# A minibinder for a WOR-3 nucleotidyltransferase domain protein

The target was a polymerase beta nucleotidyltransferase domain-containing protein from candidate division WOR-3 bacterium 4484_100.

Target sequence: MDLTNLFSRYPIIAVYLFGSYARGEQGPESDYDFGILLNPQVGPSEYADIKFSILKDLVRTLKAPVDAVIMNYQGVPLTLKFRIIRDGKIVYEKDGIIRSRFEKNILSLYLDRKYYYERHINEVIKNIAQGGLFD

Starting binder: MTEEELFRRLQEKAQEIPMEGEKEFARKHAEMIRKFKEEAKANGGPTEESIQKVLAEIKPMLLKIHFDKSDQYQVEGFALIDQYKAEQAQ

Computed backbone of the complex, before any changes:
């Protein structure tokens, strides 16, 4: 399904399709799951209104339940953004440079978090190995 | 709520949510160590295989707990921020 005309009416940089529809595993009650990357100049105070408008248009067009996250929103879990970028399919793209910069930033944040905690995990492993488990 | 109350609530969550993760780790870590000790006692001592199994399970467990709690704080913290902003817009 081509949603380009719908998405082009909004300040959208890119849209990811993820979840069951992206994998072709949808059932009768499956939601469409979209990750929406807005133009960076859109302020956070506008996210909710824009999201609601997009969702209304998508439900009317797809005639199915739709869920969406605004990828720009800092309240969306970093882990979810990472999975959407890793596993999702790009179904709309207005600016590949802005999208690539966004993806690079999310990956960097994810890897920084992973690296930080892996160092702490290594300390735990060392303490267990040193702890003398057989008394 | 006031800006001061918002910051106070955010600080409370920043302390409480990681603390819940530390408690979850302590509980799950203790369970794995207890099982390891029981198996070692039954076998007359630990095997290298059993030691490596425990270490291999700890790494992904801790990483998952950390990411889950970081995600939780991100969600709950921004919900408070959004509530505050909505109140100021009235």
């Amino acid at each position: 399904m081509d949603l380009t005309n719908l998405f082009s009416r909004y300040p959208i940089i890119a849209v990811y399709l993820f979840g069951s529809y992206a994998r072709g595993e949808q059932g009768p009650e499956s939601d469409y799951d979209f990750g929406i990357l807005l133009n960076p100049q859109v302020g956070p105070s506008e996210y909710a209104d824009i999201k609601f408008s997009i969702l209304k248009d998508l439900v009317r067009t797809l005639k199915a339940p739709v869920d969406a996250v605004i990828m720009n929103y800092q309240g969306v879990p970093l882990t979810l953004k990472f999975r959407i970028i890793r596993d999702g399919k790009i179904v709309y793209e207005k600016d590949g440079i802005i999208r690539s910069r966004f993806e690079k930033n999310i990956l960097s944040l994810y890897l920084d978090r992973k690296y930080y905690y892996e160092r702490h995990i290594n300390e735990v492993i060392k303490n267990i190995a040193q702890g003398g488990l057989f008394d | 709520m006031t800006e001061e109350e918002l910051f106070r609530r955010l600080q409370e969550k920043a302390q409480e949510i990681p603390m819940e993760g530390e408690k979850e780790f302590a509980r799950k870590h203790a369970e794995m160590i207890r099982k390891f000790k029981e198996e070692a006692k039954a076998n007359g001592g630990p095997t290298e295989e059993s030691i490596q199994k425990v270490l291999a399970e700890i790494k992904p467990m801790l990483l998952k707990i950390h990411f889950d709690k970081s995600d939780q704080y991100q969600v709950e913290g921004f919900a408070l921020i959004d509530q505050y902003k909505a109140e100021q817009a009235q």

All structures and binding effects were computed, and none was measured.

## The target's Tyr73–Thr79 segment and neighbouring helical face

The first variant, p.Phe36Met/p.Gln74Pro, ranked worse than the starting design and could not be placed confidently on the target. Binder Phe36, in helix 1, had made no consistent contact. Binder Gln74, in helix 2, had hydrogen-bonded to the backbone of target Gln74, Val76 and Leu78. Proline cannot supply those bonds and disrupts helices, making it the likelier cause, although the pair was not separated.

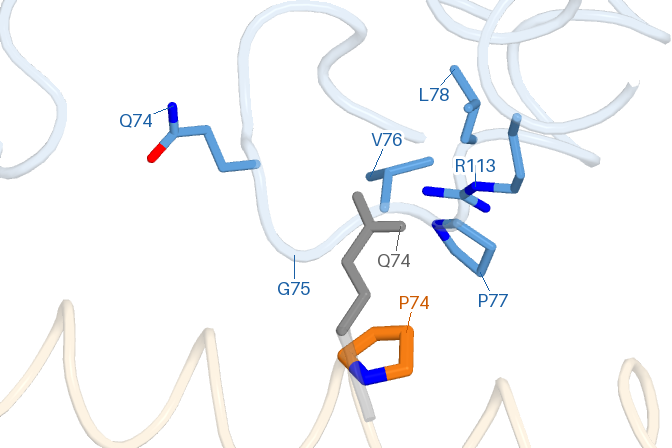
The p.Gln74Pro substitution is overlaid on the earlier pose near target Gln74, Val76 and Leu78, with the old side chain gray, the new one orange and target residues blue. Here and below, any dashes link polar atoms that lie close in one sampled model; some don't hold up in repeat predictions, and the text doesn't count them.

On its own, p.Ala40Leu was predicted to be deleterious. Binder Ala40, in helix 1, had no lasting contact with the target, and the leucine variant had no reliable pose. The contacts therefore offered no explanation.

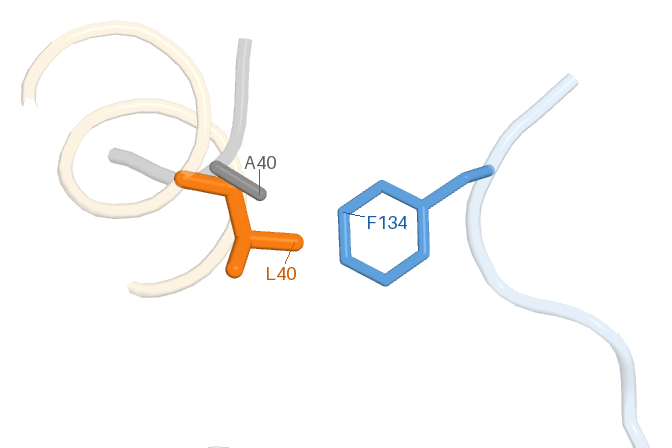
The p.Ala40Leu substitution is overlaid on the earlier pose near target Phe134.

Predicted affinity decreased with p.Pro46Tyr/p.Leu63Ala, and the binding mode became uncertain. Binder Pro46 lay in a loop with no regular target contact, while Leu63 in helix 2 had rested against target Lys114 and Ile121. Alanine probably left that surface poorly covered, though replacing the loop proline may also have mattered.

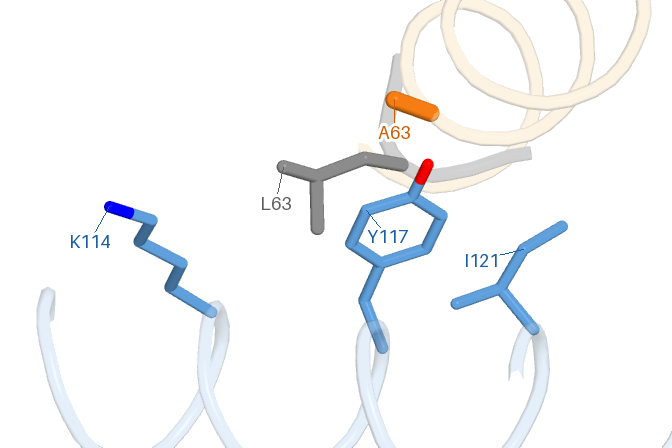
Binder p.Leu63Ala is shown with target Lys114, Tyr117 and Ile121.

The p.Leu62Phe/p.Asp82Tyr variant was expected to hurt binding. In helix 2, binder Leu62 had fitted against target Ile121 and Val124, and Asp82 had hydrogen-bonded to target Tyr73. Either aromatic replacement could have been too bulky, but no dependable pose emerged to show which.

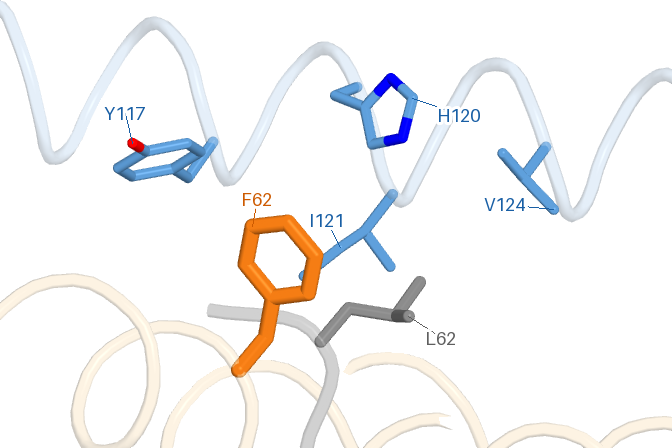
Binder p.Leu62Phe is shown with target Tyr117, His120, Ile121 and Val124.

The single substitution p.Phe67Met ranked far better than the starting design and became the current lead. Binder Phe67, in helix 2, had touched target Tyr110, Arg113 and Lys114, and methionine kept these partners while adding Tyr117. Binder Asp71 also gained a hydrogen bond to the backbone of target Thr79, while binder Lys59 lost contact with target Glu118. A flexible, nonpolar chain plausibly fitted among the target's long side chains more closely than a rigid ring.

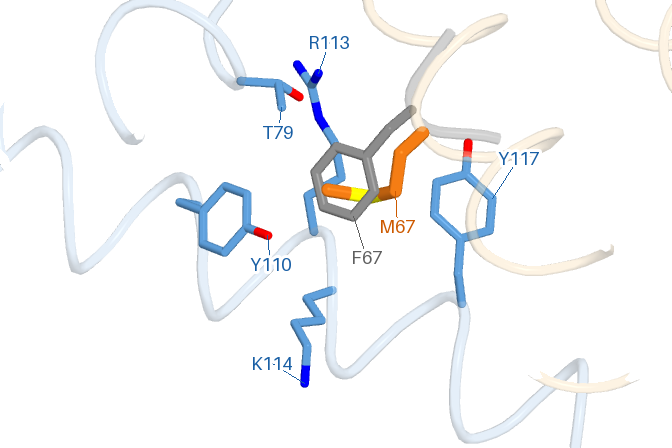
Binder p.Phe67Met is shown with target Tyr110, Arg113, Lys114 and Tyr117.

With p.Lys59Ile/p.Gln74Met, the binder was predicted to bind far worse than the Met67 lead, and its placement was unresolved. The hydrocarbon stem of binder Lys59, in helix 2, had lain against target Ile121, a reach that the shorter isoleucine might lack. Methionine resembles glutamine in length but has no amide for bonding to the target backbone. Either change could have contributed.

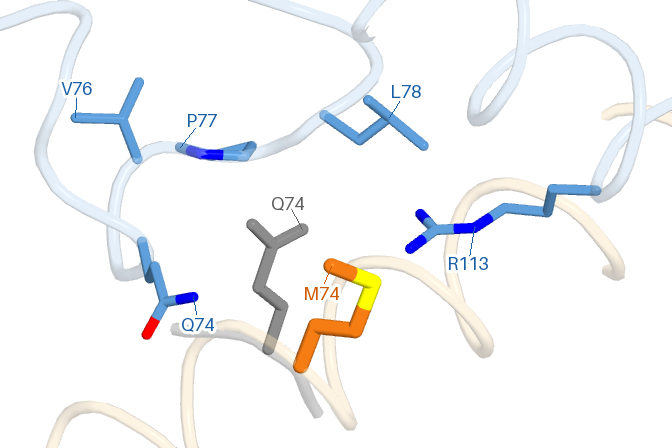
The p.Gln74Met substitution is overlaid on the earlier pose near target Gln74, Val76, Pro77 and Leu78.

The p.Leu62Phe/p.Gln74Leu pair ranked far worse and gave no trustworthy pose. It again put a ring where binder Leu62 had met target Ile121 and Val124, and it again removed the amide of binder Gln74. Every replacement of that glutamine was consistent with a need for its hydrogen bonds, but each had come with a second substitution.

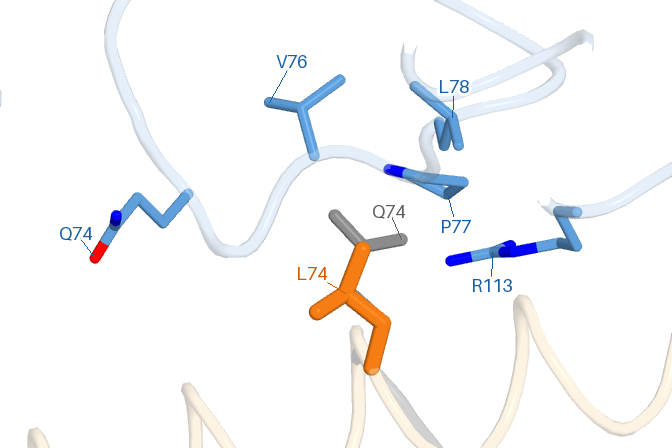
The p.Gln74Leu substitution is overlaid on the earlier pose near target Gln74, Val76, Pro77 and Leu78.

For p.Ser70Glu/p.Phe78Leu, predicted affinity fell sharply, leaving the pose in doubt. In helix 2 of the current lead, Ser70 hydrogen-bonded to target Arg113 and Phe78 covered target Gln74 and Gly75. Glutamate might seem a natural partner for arginine, but it could have crowded binder Asp71, which had formed a salt bridge with Arg113 in the starting design. Leucine, for its part, offered no flat face to the target loop.

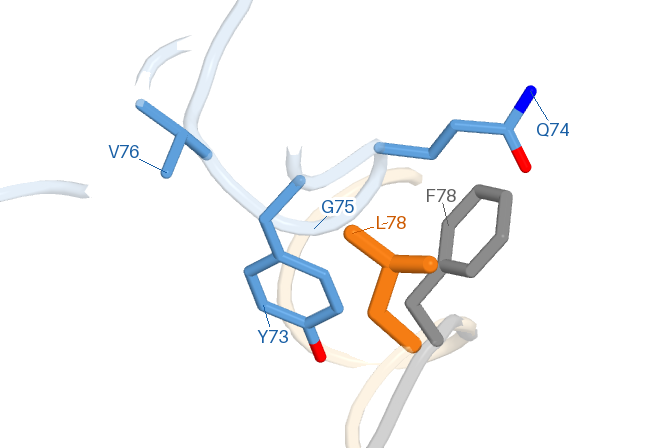
The p.Phe78Leu substitution is overlaid on the earlier pose near target Tyr73, Gln74, Gly75 and Val76.

## The target's C-terminal region and the central contacts

The p.Lys37Arg/p.Phe78Trp variant was predicted to be beneficial, and both substitutions joined Met67 in the current lead. Binder Trp78 kept the contacts with target Gln74 and Gly75 and extended to Tyr73. In helix 1, binder Lys37 had touched target Phe134 and bonded to the backbone of Phe134 and Asp135, whereas arginine only grazed target Leu133. Binder Leu55 also gained contact with target Phe134. The broader indole ring was a plausible source of the gain, but neither substitution was isolated.

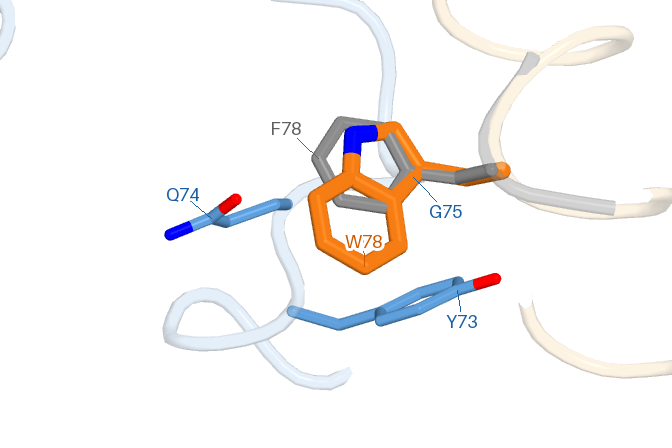
Binder p.Phe78Trp is shown with target Tyr73, Gln74 and Gly75.

A large drop in predicted affinity followed p.Leu55Gln/p.Lys59Ile, for which no convincing pose was found. Binder Leu55, in helix 2, had nestled among target Ile125, Ala129 and Phe134, and Lys59 had spanned target Ile121 and Ile125. A polar amide probably suited that hydrophobic cluster poorly. However, isoleucine at position 59 had now appeared in two poorly ranked variants and could have shared responsibility.

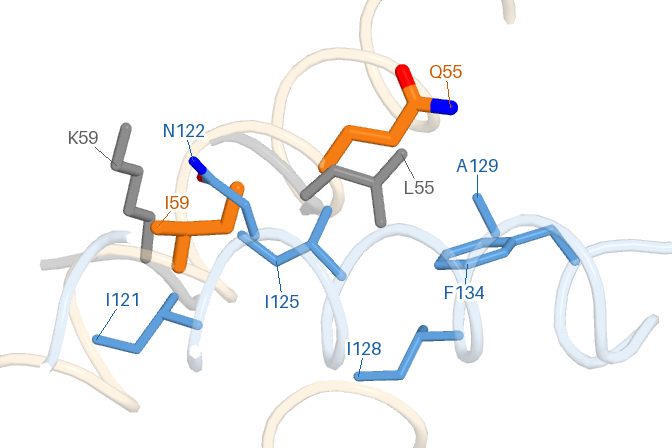
The p.Leu55Gln/p.Lys59Ile pair is overlaid on the earlier pose near target Ile121, Ile125, Ala129 and Phe134.

By itself, p.Arg37Gln ranked far worse than the current lead. Glutamine lost arginine's faint contact with target Leu133, and the binder shifted. Binder His29 and Ile58 left target Ile128, and binder Leu55 left target Ala129. So light a contact hardly explained so large an effect. A long, positive side chain may have helped hold the target's acidic C-terminus in place.

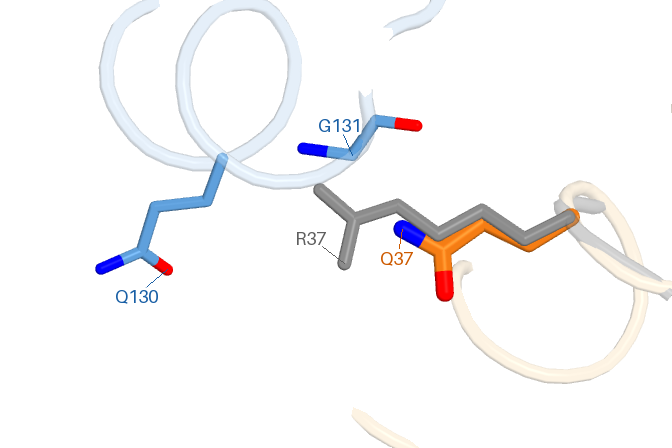
The p.Arg37Gln substitution is shown near target Gln130 and Gly131, with the old binder overlaid on the new pose.

The binder carrying p.Leu55Phe was predicted to bind worse. The ring kept target Ile125 and Ala129 but exchanged Phe134 for Ile128. Elsewhere, binder Phe25, Ile58 and Met67 lost their respective contacts with target Val124, Ile128 and Tyr117. These scattered losses suggested that the extra bulk eased the surfaces apart, so hydrophobicity alone was not enough here.

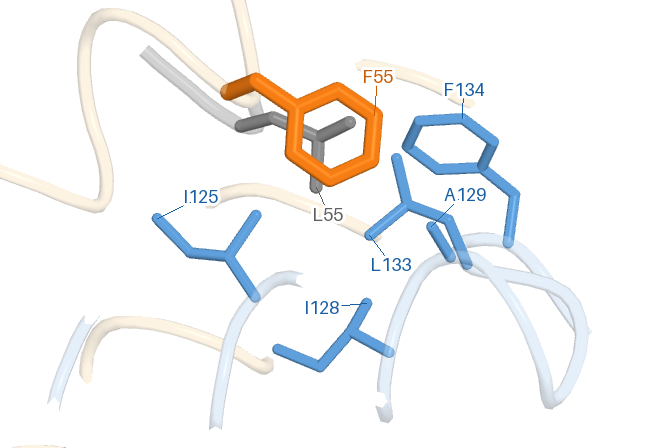
Binder p.Leu55Phe is shown with target Ile125, Ile128, Ala129 and Phe134.

The p.Met67Asp/p.Ala79Ile variant was predicted to be strongly deleterious. Binder Asp67 touched target Thr79 and hydrogen-bonded to Tyr110, but gave up methionine's packing against Arg113, Lys114 and Tyr117. Binder Ile79, in helix 2, lost alanine's marginal contact with target Tyr73. The pose moved, bringing binder Leu63 onto target Tyr117 and binder Phe36 from target Phe134 to Ala129, while helix 1 released target Val124 and Ile128. Despite its positive charges, the site around position 67 seemed to prefer nonpolar packing, although Ile79 could also have contributed.

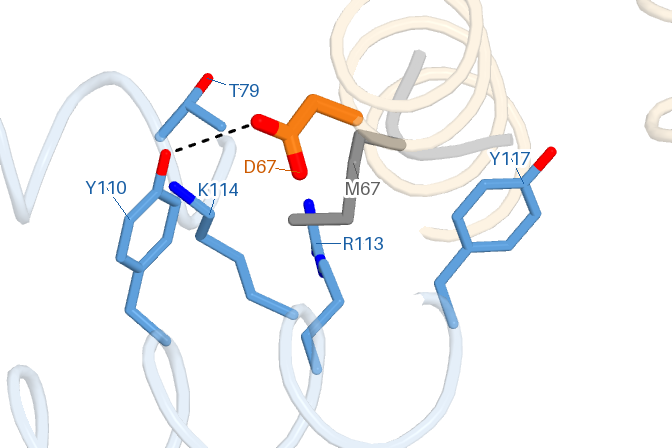
Binder p.Met67Asp is shown with target Thr79, Tyr110, Arg113, Lys114 and Tyr117.

## Binder helix 1 and its partners along helix 2

The p.His29Phe/p.Phe36Met combination ranked worse than the current lead. Binder Phe29, in helix 1, met target Leu133 in place of histidine's partner Ile128, while Met36 retained the contact that Phe36 had by then formed with target Phe134. Binder Phe25, Leu55 and Ile58 lost contact with target Val124, Ala129 and Ile128, respectively. The hydrophobic cluster appeared to loosen, but this could not be assigned to either substitution.

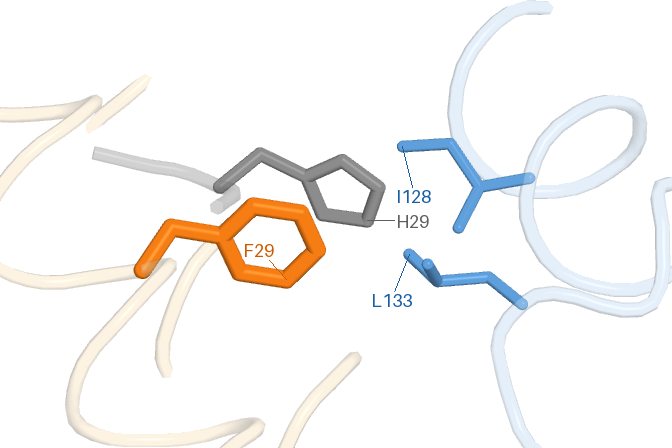
The p.His29Phe substitution is shown near target Ile128 and Leu133, with the old binder overlaid on the new pose.

Binding was expected to suffer greatly from p.Arg37Gln/p.Val75Pro, and the complex could not be modelled with confidence. Binder Arg37 had brushed target Leu133, and Val75 had leaned on target Pro77. The glutamine had already ranked far worse alone, so any added cost of a proline within helix 2 remained unknown.

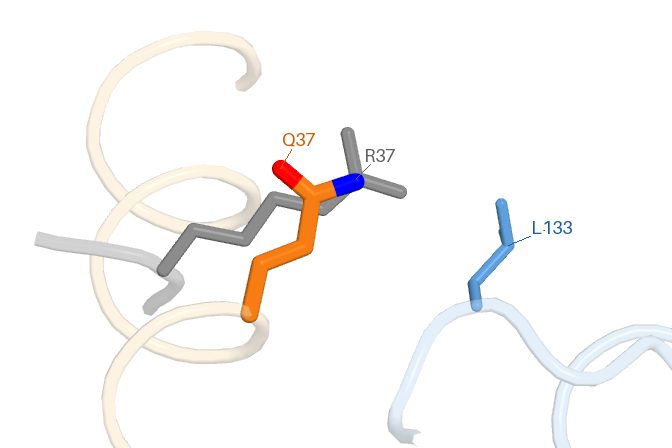
The p.Arg37Gln substitution is overlaid on the earlier pose near target Leu133.

Predicted affinity increased with p.His29Phe/p.His66Leu, which became the current lead. This time binder Phe29 kept target Ile128 and added Leu133. In helix 2, binder Leu66 retained histidine's contacts with target Tyr117 and Ile121 but dropped His120. Binder Ser70 moved its hydrogen bond from target Tyr117 to Arg113 while packing against Tyr117, and binder Lys59 exchanged target Ile125 for Glu118. Both new side chains plausibly matched their nonpolar surroundings better than histidine. Since Phe29 had also appeared in a variant that ranked worse, its effect on its own remained uncertain.

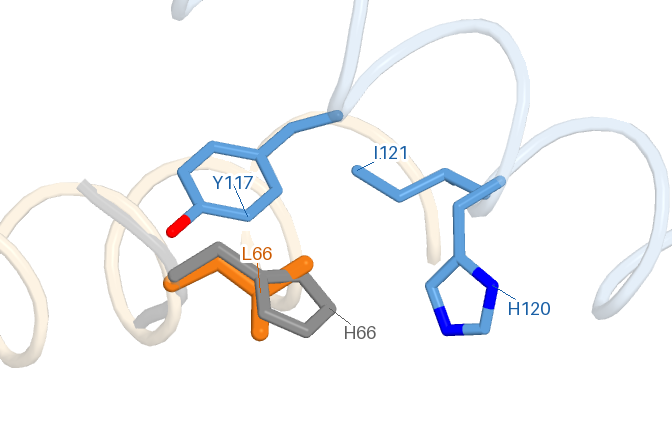
Binder p.His66Leu is shown with target Tyr117, His120 and Ile121.

## What the predictions favored at this interface

The best design overall carried p.His29Phe/p.Lys37Arg/p.His66Leu/p.Phe67Met/p.Phe78Trp. It ranked far better than the starting design, and its interface was predicted with confidence.

Final binder: MTEEELFRRLQEKAQEIPMEGEKEFARKFAEMIRKFREEAKANGGPTEESIQKVLAEIKPMLLKILMDKSDQYQVEGWALIDQYKAEQAQ

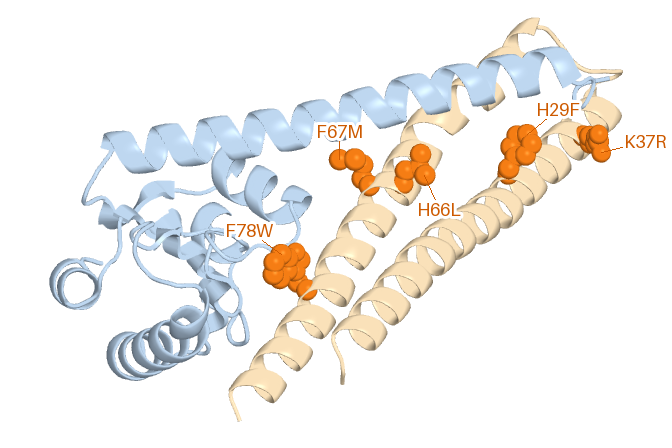
The final complex is shown with the target pale blue, the binder pale orange and the substituted side chains as orange spheres.

The predictions favored a well-fitted nonpolar strip along target Tyr117, Ile121, Val124, Ile125 and Ile128, supplied by binder Leu55, Ile58, Leu62, Leu63 and Leu66 together with the stem of Lys59. The clearest single gain came from flexible Met67, lying among target Tyr110, Arg113, Lys114 and Tyr117.

At one end, binder Phe25 and Phe29 covered target Val124, Ile128 and Leu133, while binder Ile33, Phe36, Ile51, Val54 and Leu55 surrounded target Phe134. Arginine was preferred to glutamine at binder position 37, where it finally hydrogen-bonded to the backbone of target Leu133.

At the other end, the favored designs kept their polar groups. Binder Ser70 and Asp71 engaged target Arg113, and Asp71 also held target Thr79. The amide of binder Gln74 bonded to the target backbone, binder Asp82 bonded to target Tyr73, and a broad aromatic ring at binder position 78 lay over target Gln74 and Gly75.

The predictions argued most directly against extra bulk at binder positions 40 and 55 and against glutamine at 37. Paired substitutions gave weaker grounds for avoiding replacement of Gln74, prolines within helix 2, isoleucine at 59, phenylalanine at 62, smaller side chains at 63 or 78, a polar residue at 55, and acids at 67 or 70.